# Self-Test: What Makes a Nanobody Fit a YgiT-Type Zinc Finger Domain?

The target is a YgiT-type zinc finger domain-containing protein from a marine sediment metagenome; the sequence shown may be only one domain of it. The binder is a nanobody, a single antibody domain that grips mainly through three loops, CDR1, CDR2 and CDR3. Both chains are numbered sequentially from their first residue. Every structure and every binding outcome below is computed; nothing here has been measured.

Target sequence: MSQNKYCPICDSQELQIVTIAETFTNRAGEEIKMDNYEYTLCSECDLEFVTAKQARHNEEEYAKGSPR

Starting binder sequence: EVQLVESGGGLVQPGGSLRLSCAASGVTSSLYTMGWFRQAPGKGREFVATHYRDLSIGRTNYADSVKGRFTISRDNAGNSVYLQMNSLRAEDTAVYYCLFLERSRGDDFDIRTYWGQGTQVTVSS

Structure prediction before any mutation:
């Protein structure tokens, strides 16, 4: 049985996965555009947070736009 | 374990400004969010602002009721977050709590939540 996901503040299950375009600045001052930055919104208490899976996704997408 | 110390609260007239500070100690992860919630008398805790911290990624979010008046920022040298509150109104009167969310790097939904003891902000003529 899959584990349910809950808001870490209010324990609500009213969570929305949000995907947006974001622009980040790397250490060299260069802008990195991501069309698919992902985070979670709790619609009950308005907290925005990033899950471990979302953090890995965002980091991978960020790395594609920034030469290692 | 993470410990949070808030400061900067006080009594101020409508239209005034205050700057809240929150210092985190015992931080062992670079994957965390800091922010502020507030609680007015007889009400639940209300979201104010967050700043997501990752190595090279920063993101801020504000409650609609404070946009344009409050600014969250952080100390890059330490684990401190600040809330600059301008154009204060009576409805901003509340205890302001610092929030720290710490994520596991695993696949699960393992988030640890830490709260400060709170700092009182009172806006009254």
């Amino acid at each position: 049985m899959s584990q349910n996901k809950y808001c870490p503040i209010c324990d609500s299950q009213e969570l929305q996965i949000v995907t947006i375009a974001e622009t980040f600045t790397n250490r060299a001052g260069e802008e990195i555009k991501m069309d698919n930055y992902e985070y979670t919104l709790c619609s009950e208490c308005d907290l925005e947070f990033v899950t471990a899976k979302q953090a890995r996704h965002n980091e991978e997408e960020y790395a594609k736009g920034s030469p290692r | 374990e993470v410990q949070l110390v808030e400061s900067g609260g006080g009594l101020v007239q409508p239209g005034g400004s205050l700057r809240l500070s929150c210092a985190a100690s015992g931080v062992t992860s670079s994957l965390y969010t800091m922010g502020w919630f507030r609680q007015a008398p007889g009400k639940g805790r209300e979201f104010v602002a967050t700043h997501y911290r990752d190595l090279s990624i920063g993101r801020t979010n504000y409650a609609d009721s404070v946009k344009g008046r409050f600014t969250i920022s952080r100390d890059n040298a330490g684990n401190s977050v600040y809330l600059q509150m301008n154009s204060l109104r009576a409805e901003d009167t509340a205890v302001y709590y610092c929030l720290f969310l710490e994520r596991s790097r695993g696949d699960d939904f393992d988030i640890r939540t830490y709260w400060g003891q709170g700092t009182q902000v009172t806006v009254s003529s």

In the starting model, CDR3 covers a mostly greasy patch of the target. The binder's Leu101 and Ile111 rest against the target's Pro8, while its Phe109 reaches Lys5, Tyr6, Leu15, Phe49 and Thr51. CDR2 lies along the target's strands: the binder's Ile57 meets Phe24, and its Arg59 forms salt bridges with Glu22 and Glu48. Framework residues Phe37 and Trp115 touch the target's Ile9.

In each trial, one or two replacements are made in the best design so far. Try to predict each outcome before reading the result.

## Trial 1

Could you possibly give me your verdict on serine 104 to proline together with aspartate 110 to arginine, both in CDR3: a help, a hindrance, or neither for binding the target?

Result: Neither, really; predicted binding is about the same, and the starting design stays the best design so far. Ser104 only grazes the target's Ala52, whereas Pro104 rests firmly against it. Residue 110 has no lasting target contact as either aspartate or arginine. Nearby, the binder's Phe109 gains Ala52 but loses Lys5 and Tyr6, and Arg103 loses Thr51. The gains and losses may roughly cancel.

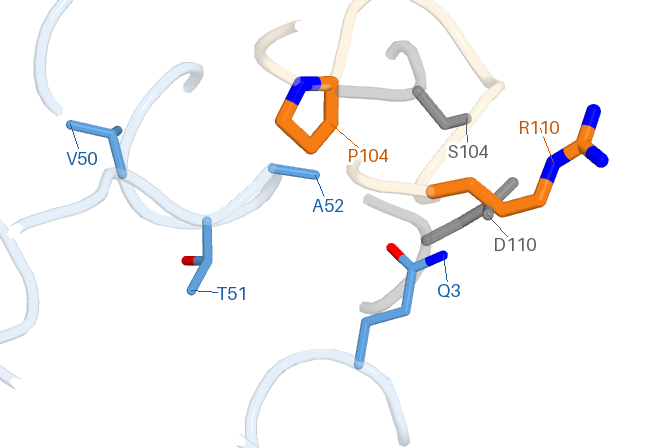
Serine 104 to proline and aspartate 110 to arginine, old side chains gray, new ones orange, with target residues Gln3, Val50, Thr51 and Ala52 in blue. These views use one predicted model apiece and draw its polar contacts as dashes; the text follows the consensus of the predictions, so the two can differ.

## Trial 2

How does serine 56 to threonine, in CDR2, alter the way the binder recognises the target?

Result: Recognition is predicted to be essentially unchanged, so the starting design remains the best. Ser56 lightly touches the target's Thr25 and Tyr62. Thr56 settles more firmly against Tyr62, probably because it carries one more methyl group, but that small gain does not register in the predicted ranking.

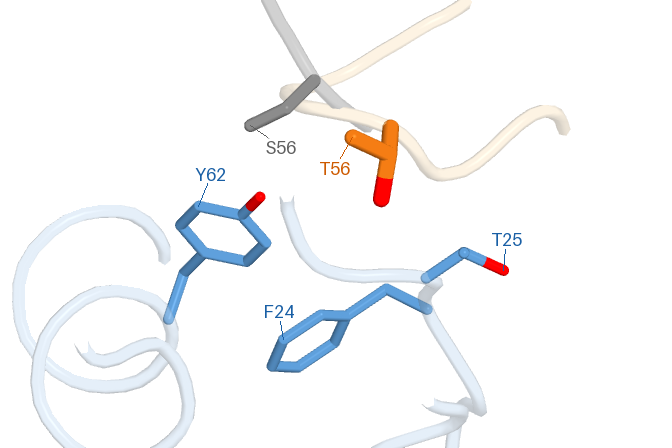
Serine 56 to threonine, with target residues Phe24, Thr25 and Tyr62.

## Trial 3

Can you please tell me, is the aspartate 107 to methionine variant, changed in CDR3, better, worse, or the same as the best design so far for binding the target?

Result: About the same, by prediction, and the starting design is kept. Asp107 has no lasting contact with the target, and Met107 manages only a light touch on Ala52. The binder's Phe109 loses its contact with Tyr6. A side chain at the margin of an interface probably has little influence, whether charged or greasy.

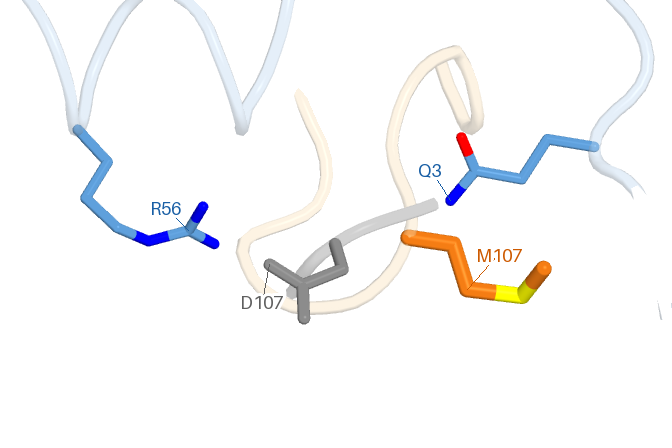
Aspartate 107 to methionine, with target residues Gln3 and Arg56.

## Trial 4

Suppose threonine 50 to tyrosine were introduced into CDR2. What would happen to the binder's binding?

Result: It would probably weaken; the variant is predicted to be worse, and the starting design is kept. Taken alone, the new side chain looks productive: Thr50 only brushes the target's Leu47 and Glu48, while Tyr50 lies against both and hydrogen-bonds to Glu48. Elsewhere, though, Arg59 loses its packing on Tyr37, Asn61 its packing on Glu48, and Phe109 its contact with Lys5. The much larger tyrosine may disturb neighbours that were already well placed.

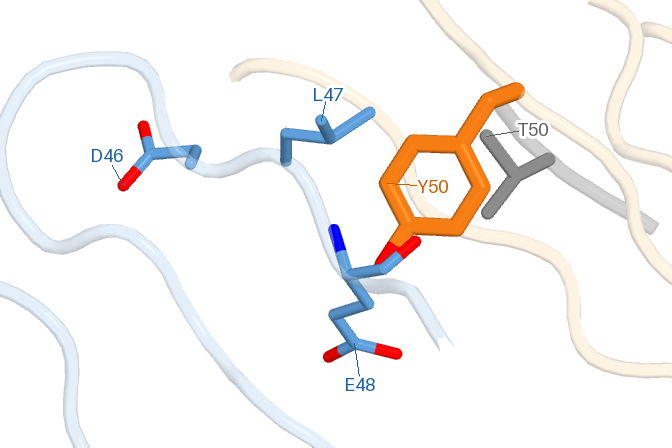
Threonine 50 to tyrosine, with target residues Asp46, Leu47 and Glu48.

## Trial 5

What's the binding outcome of phenylalanine 109 to tyrosine, in CDR3?

Result: No meaningful shift is predicted, and the starting design stays in place. That is surprising, because the contacts change a great deal. Phe109 touches the target's Lys5, Tyr6, Leu15, Phe49 and Thr51; Tyr109 leaves them all and rests on Gln3 instead. The contacts do not explain why the predicted binding holds up.

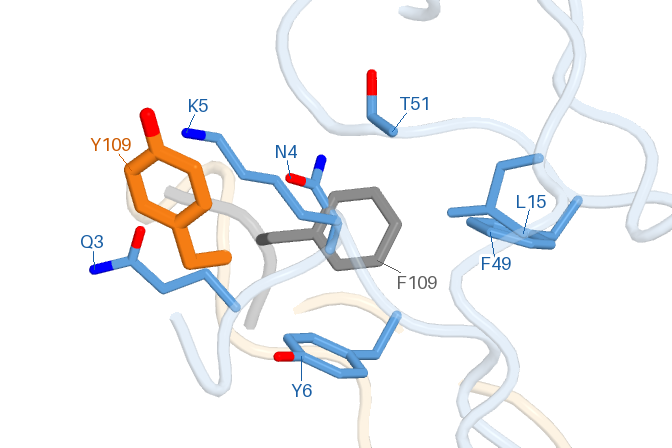
Phenylalanine 109 to tyrosine, with target residues Gln3, Asn4, Lys5, Tyr6, Leu15, Phe49 and Thr51.

## Trial 6

Could you possibly give me your verdict on arginine 103 to leucine, in CDR3: a help, a hindrance, or neither for binding the target?

Result: Neither, really, according to the prediction; the starting design is still the best. Arg103 rests on the target's Thr51, and Leu103 spreads over Val50, Thr51 and Ala52. The binder's Asp108 also gains a salt bridge with the target's Arg56, while Phe109 loses Tyr6. A greasy side chain plausibly suits Val50 and Ala52, yet the extra contact brings no predicted gain.

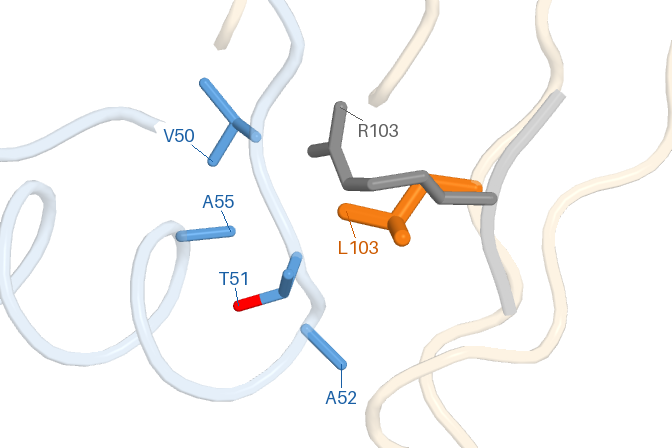
Arginine 103 to leucine, with target residues Val50, Thr51, Ala52 and Ala55.

## Trial 7

How do glycine 58 to threonine, in CDR2, and arginine 103 to isoleucine, in CDR3, together alter the way the binder recognises the target?

Result: Recognition is predicted to improve, and this double variant becomes the best design so far. Gly58 makes no lasting contact, and Thr58 just touches the target's Phe24. Arg103 rests on Thr51, while Ile103 lies against Val50 and Ala52. Elsewhere, the binder's Leu31 now meets Ala55 and Ser56 hydrogen-bonds to Tyr62, though Asp54 comes close to Glu59, which carries the same charge. Isoleucine plausibly suits its greasy neighbours, but the two replacements came together, so neither can claim the gain.

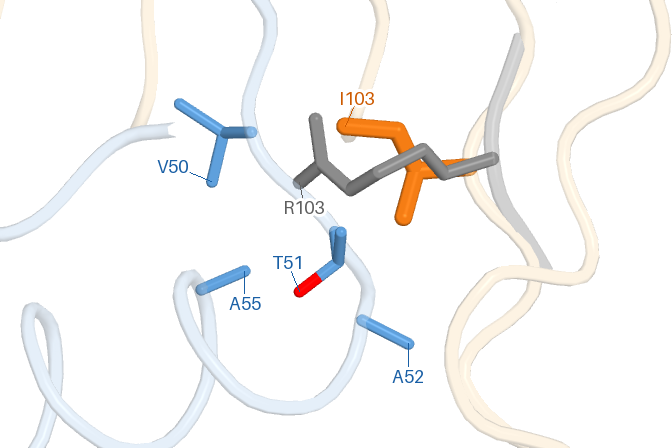
Arginine 103 to isoleucine, with target residues Val50, Thr51, Ala52 and Ala55.

## Trial 8

Can you please tell me, is the leucine 55 to phenylalanine variant, changed in CDR2, better, worse, or the same as the best design so far for binding the target?

Result: The same, or close to it, by prediction; the design with Thr58 and Ile103 is kept. Leu55 rests on the target's Glu59, and the larger Phe55 reaches Asn58, Glu59 and Tyr62. Meanwhile Asp54 is no longer close to Glu59, and Ser56 loses its hydrogen bond to Tyr62. Broader contact here may simply be offset by what is lost beside it.

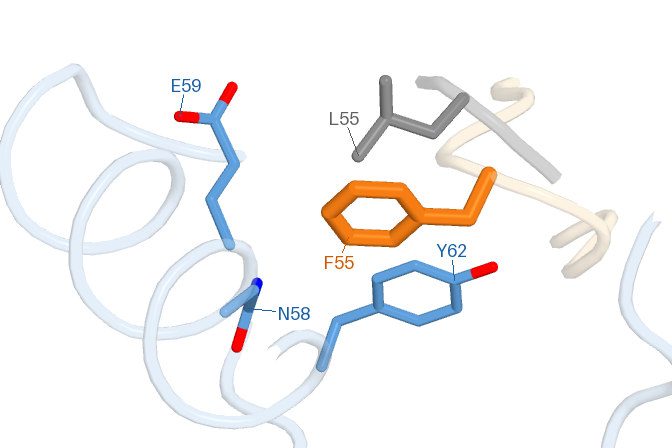
Leucine 55 to phenylalanine, with target residues Asn58, Glu59 and Tyr62.

## Trial 9

Suppose tyrosine 52 to phenylalanine and arginine 59 to tyrosine, both in CDR2, were introduced into the binder. What would happen to its binding?

Result: It would probably weaken; the pair is predicted to be worse and is not carried forward. Phe52 keeps Tyr52's contact with the target's Val50. Arg59 forms salt bridges with Glu22 and Glu48, packs on Tyr37 and Tyr39 and hydrogen-bonds to Tyr39; Tyr59 keeps only packing on Glu22 and Tyr37. Losing a positive charge between two glutamates is a plausible cause, but this trial cannot separate the two replacements.

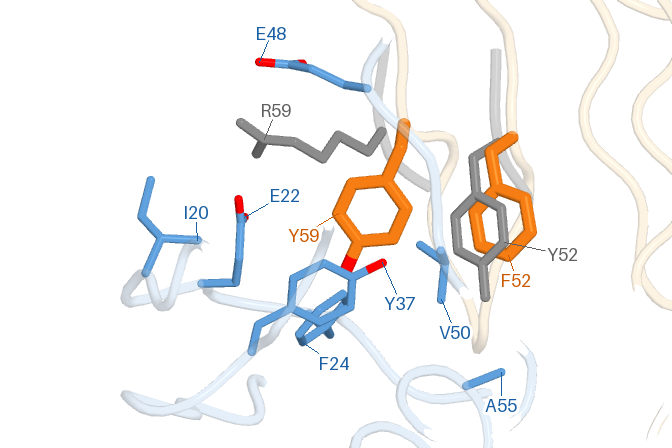
Tyrosine 52 to phenylalanine and arginine 59 to tyrosine, with target residues Ile20, Glu22, Phe24, Tyr37, Glu48, Val50 and Ala55.

## Trial 10

What's the binding outcome of arginine 105 to valine, in CDR3?

Result: No meaningful shift is predicted, and the best design so far is unchanged. Arg105 has a salt bridge with the target's Glu59 and a hydrogen bond from its backbone to Arg56. Val105 has no lasting contact at all, and Ser56 loses its hydrogen bond to Tyr62. This salt bridge apparently contributes little to predicted binding, perhaps because it lies at the edge; the contacts alone do not settle why.

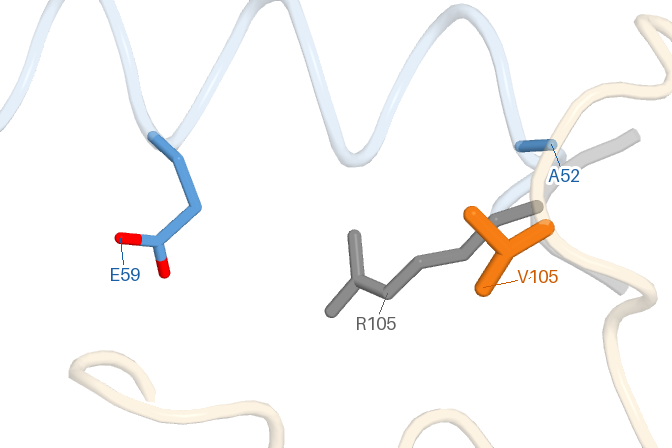
Arginine 105 to valine, with target residues Ala52 and Glu59.

## Trial 11

Could you possibly give me your verdict on aspartate 54 to serine, in CDR2: a help, a hindrance, or neither for binding the target?

Result: A help, by prediction, and the variant becomes the best design so far. Asp54 sits against the target's Glu59, negative beside negative. Ser54 hydrogen-bonds to Glu59 instead, and the neighbouring Leu55 and Ser56 also gain hydrogen bonds to it. Some contacts go: Ser56 with Tyr62, Arg59 with Tyr39, and Arg105's salt bridge with Glu59. Removing the like-charge clash is the likely reason for the gain.

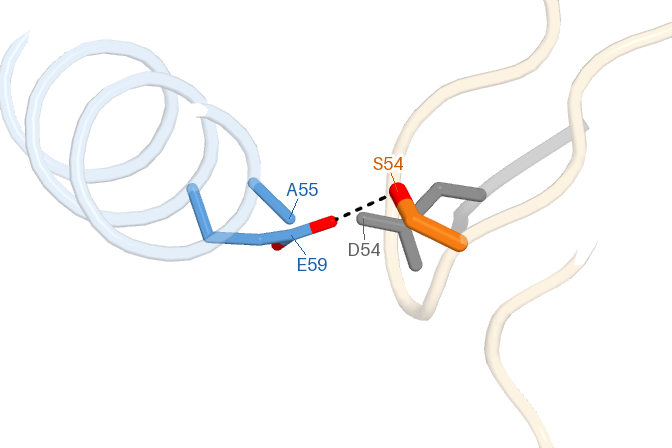
Aspartate 54 to serine, with target residues Ala55 and Glu59.

## Trial 12

How does isoleucine 57 to aspartate, in CDR2, alter the way the binder recognises the target?

Result: Recognition is predicted to worsen by a large margin, so the design with Ser54 is kept. Ile57 nestles among the target's Phe24, Tyr37, Asn58 and Tyr62, and Asp57 retains only Phe24. Leu55 also loses its backbone hydrogen bond to Glu59. New contacts from Arg59 to Tyr39 and from Asp108 to Lys53 do not make up for this. A charged side chain is probably a poor match for a pocket lined largely with aromatic rings.

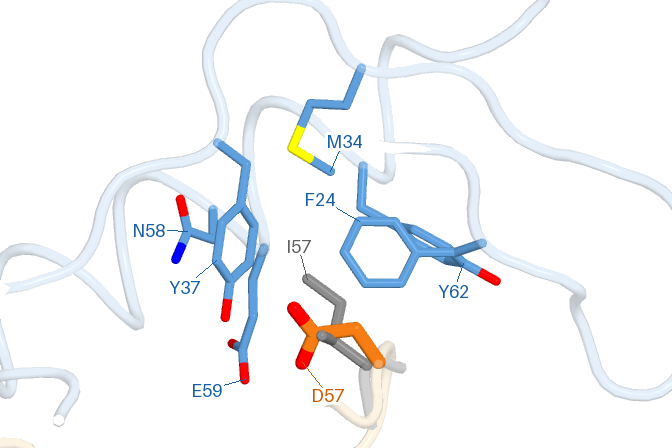
Isoleucine 57 to aspartate, with target residues Phe24, Met34, Tyr37, Asn58, Glu59 and Tyr62.

## Trial 13

Can you please tell me, is the arginine 59 to phenylalanine variant, changed in CDR2, better, worse, or the same as the best design so far for binding the target?

Result: Worse, and by a large margin, in the prediction; the best design so far stands. Arg59 bridges the target's Glu22 and Glu48 and packs on Tyr37. Phe59 gives all that up and rests on Phe24. New hydrogen bonds from the binder's Arg105 and Asp108 do not compensate. Here the arginine is replaced alone, which supports the idea that its positive charge matters between these glutamates.

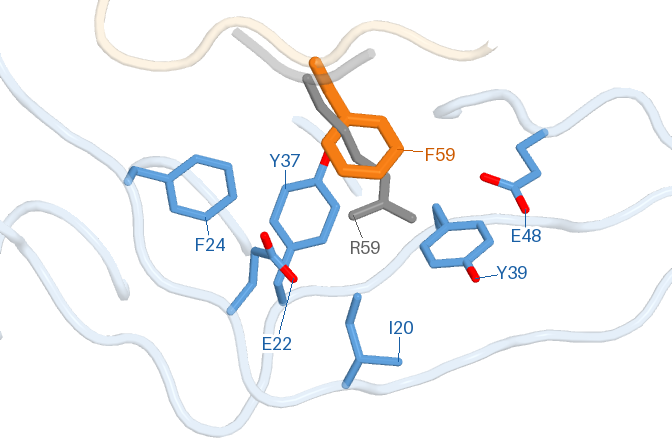
Arginine 59 to phenylalanine, with target residues Ile20, Glu22, Phe24, Tyr37, Tyr39 and Glu48.

## Trial 14

Suppose serine 54 to asparagine were introduced into CDR2. What would happen to the binder's binding?

Result: Probably little change at all, so Ser54 stays. Asn54 keeps the hydrogen bond to the target's Glu59. Around it, Leu55 and Ser56 lose their hydrogen bonds to Glu59, while Leu55 gains packing on Glu59 and Tyr62, and Arg59 on Tyr39. Both side chains are polar and uncharged, which may be why they are predicted to perform alike.

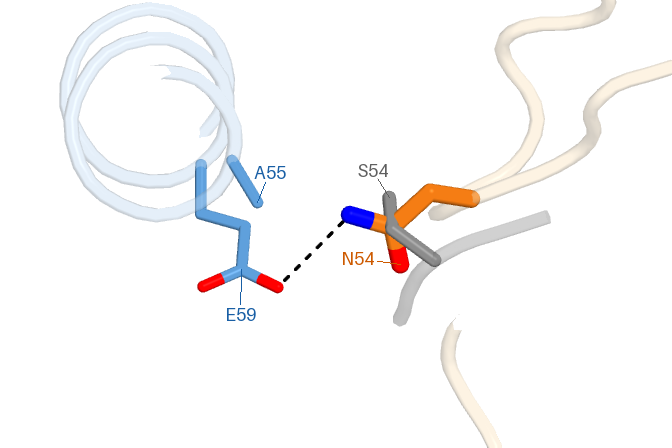
Serine 54 to asparagine, with target residues Ala55 and Glu59.

## Trial 15

What's the binding outcome of aspartate 108 to proline, in CDR3?

Result: No meaningful shift is predicted, and the best design so far remains. Asp108 lightly touches the target's Ser2, Gln3 and Thr51, while Pro108 lightly touches Ala52. One set of faint contacts replaces another, so a neutral outcome is unsurprising.

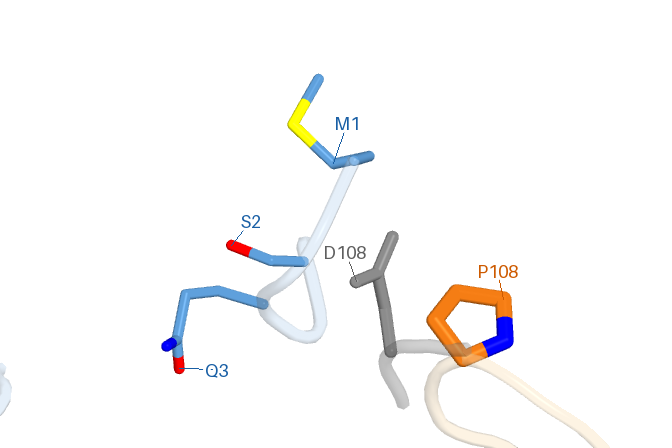
Aspartate 108 to proline, with target residues Met1, Ser2 and Gln3.

## Trial 16

Could you possibly give me your verdict on isoleucine 57 to arginine, in CDR2: a help, a hindrance, or neither for binding the target?

Result: A hindrance, and a large one, by prediction; Ile57 is kept. Arg57 holds on to the target's Phe24 but loses Tyr37, Asn58 and Tyr62. Leu31 also leaves Ala55, and Leu55 and Ser56 lose backbone hydrogen bonds to Glu59. Arg59 gains contact with Tyr39, without rescuing the design. Since aspartate also fails here, the trouble is probably charge of either sign in a greasy setting.

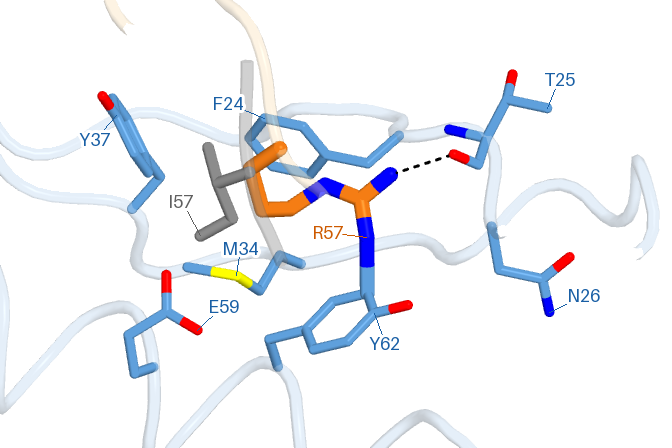
Isoleucine 57 to arginine, with target residues Phe24, Thr25, Asn26, Met34, Tyr37, Glu59 and Tyr62.

## Trial 17

How does tyrosine 52 to valine, in CDR2, alter the way the binder recognises the target?

Result: Recognition is predicted to worsen, and Tyr52 is retained. Tyr52 packs on the target's Val50; Val52 only skims Tyr37, Glu48 and Val50. The neighbouring Ile57 also swaps Tyr37 for Glu59. Valine is smaller and lacks the aromatic ring, so it probably fills this space less well.

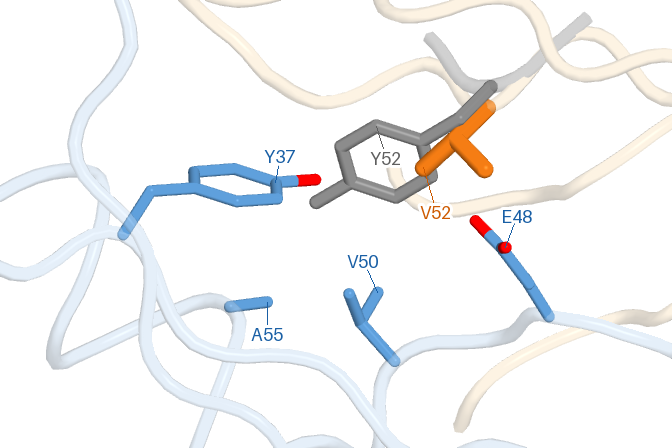
Tyrosine 52 to valine, with target residues Tyr37, Glu48, Val50 and Ala55.

## Trial 18

Can you please tell me, is the leucine 31 to isoleucine variant, changed in CDR1, better, worse, or the same as the best design so far for binding the target?

Result: Better, by prediction, and it becomes the best design so far. Leu31 rests on the target's Ala55, yet Ile31 has no lasting contact. The gains appear elsewhere: the binder's Asp108 packs on Thr51 and hydrogen-bonds both to it and to the backbone of Lys53. How so mild a replacement in CDR1 leads to this is not clear from the contacts.

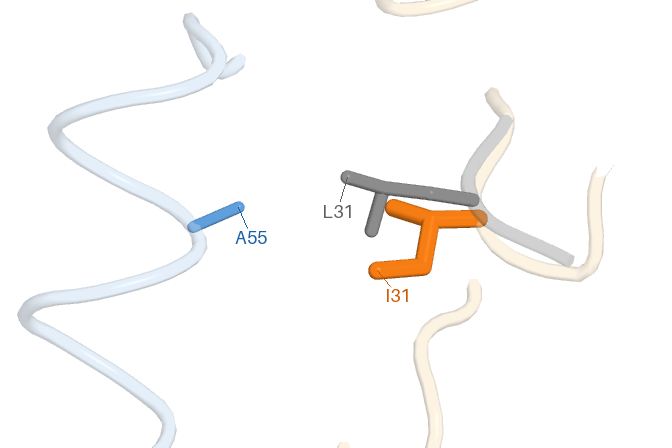
Leucine 31 to isoleucine, with target residue Ala55.

## The final design

The overall best is the design from the last trial, which carries Ile31, Ser54, Thr58 and Ile103. It is predicted to bind far better than the starting design, and its modelled interface is confident.

Final binder sequence: EVQLVESGGGLVQPGGSLRLSCAASGVTSSIYTMGWFRQAPGKGREFVATHYRSLSITRTNYADSVKGRFTISRDNAGNSVYLQMNSLRAEDTAVYYCLFLEISRGDDFDIRTYWGQGTQVTVSS

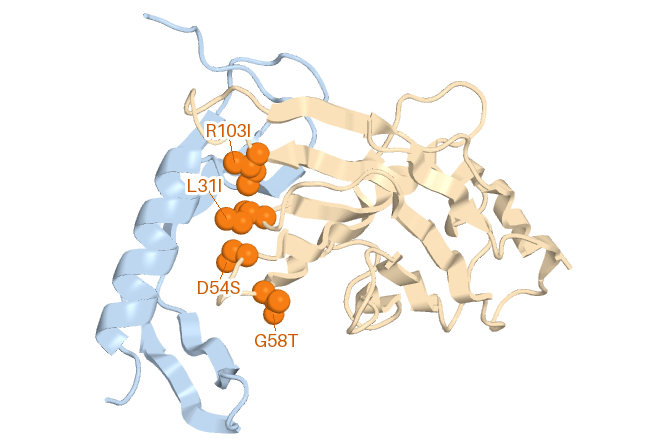
The whole final complex, target pale blue and binder pale orange, with side chains that differ from the start shown as orange spheres.

## What this target wants from a binder

The predictions favor a CDR2 that matches the target's mixed surface position by position. Residue 59 should be arginine, facing Glu22 and Glu48: phenylalanine alone is far worse, and tyrosine is worse in a paired trial. Residue 57 should be greasy, like isoleucine, because both charges tested there fail badly. Residue 52 favors tyrosine over valine; phenylalanine was tried only alongside the loss of Arg59, so its own effect is unknown. Near Glu59, residue 54 should be polar and uncharged, with serine and asparagine about equal and aspartate less favorable. At residue 50, threonine is preferred to the bulkier tyrosine.

In CDR3, isoleucine at 103 belongs to an improved pair with Thr58, but their shares are unresolved, and leucine at 103 alone is neutral. Leu101, Ile111 and Thr113 all contact Pro8 in the final model, though none was tested by replacement. Positions 105, 107 and 108 tolerated the single changes tried, as did 109, despite its many contacts. In CDR1, isoleucine at 31 is favored over leucine for reasons that remain unclear.

Above all, avoid charge at 57, loss of the positive charge at 59, and negative charge beside Glu59. Nor should contacts simply be counted: Tyr50 gained some and was predicted to be worse, while Ile31 lost its own and was predicted to be better.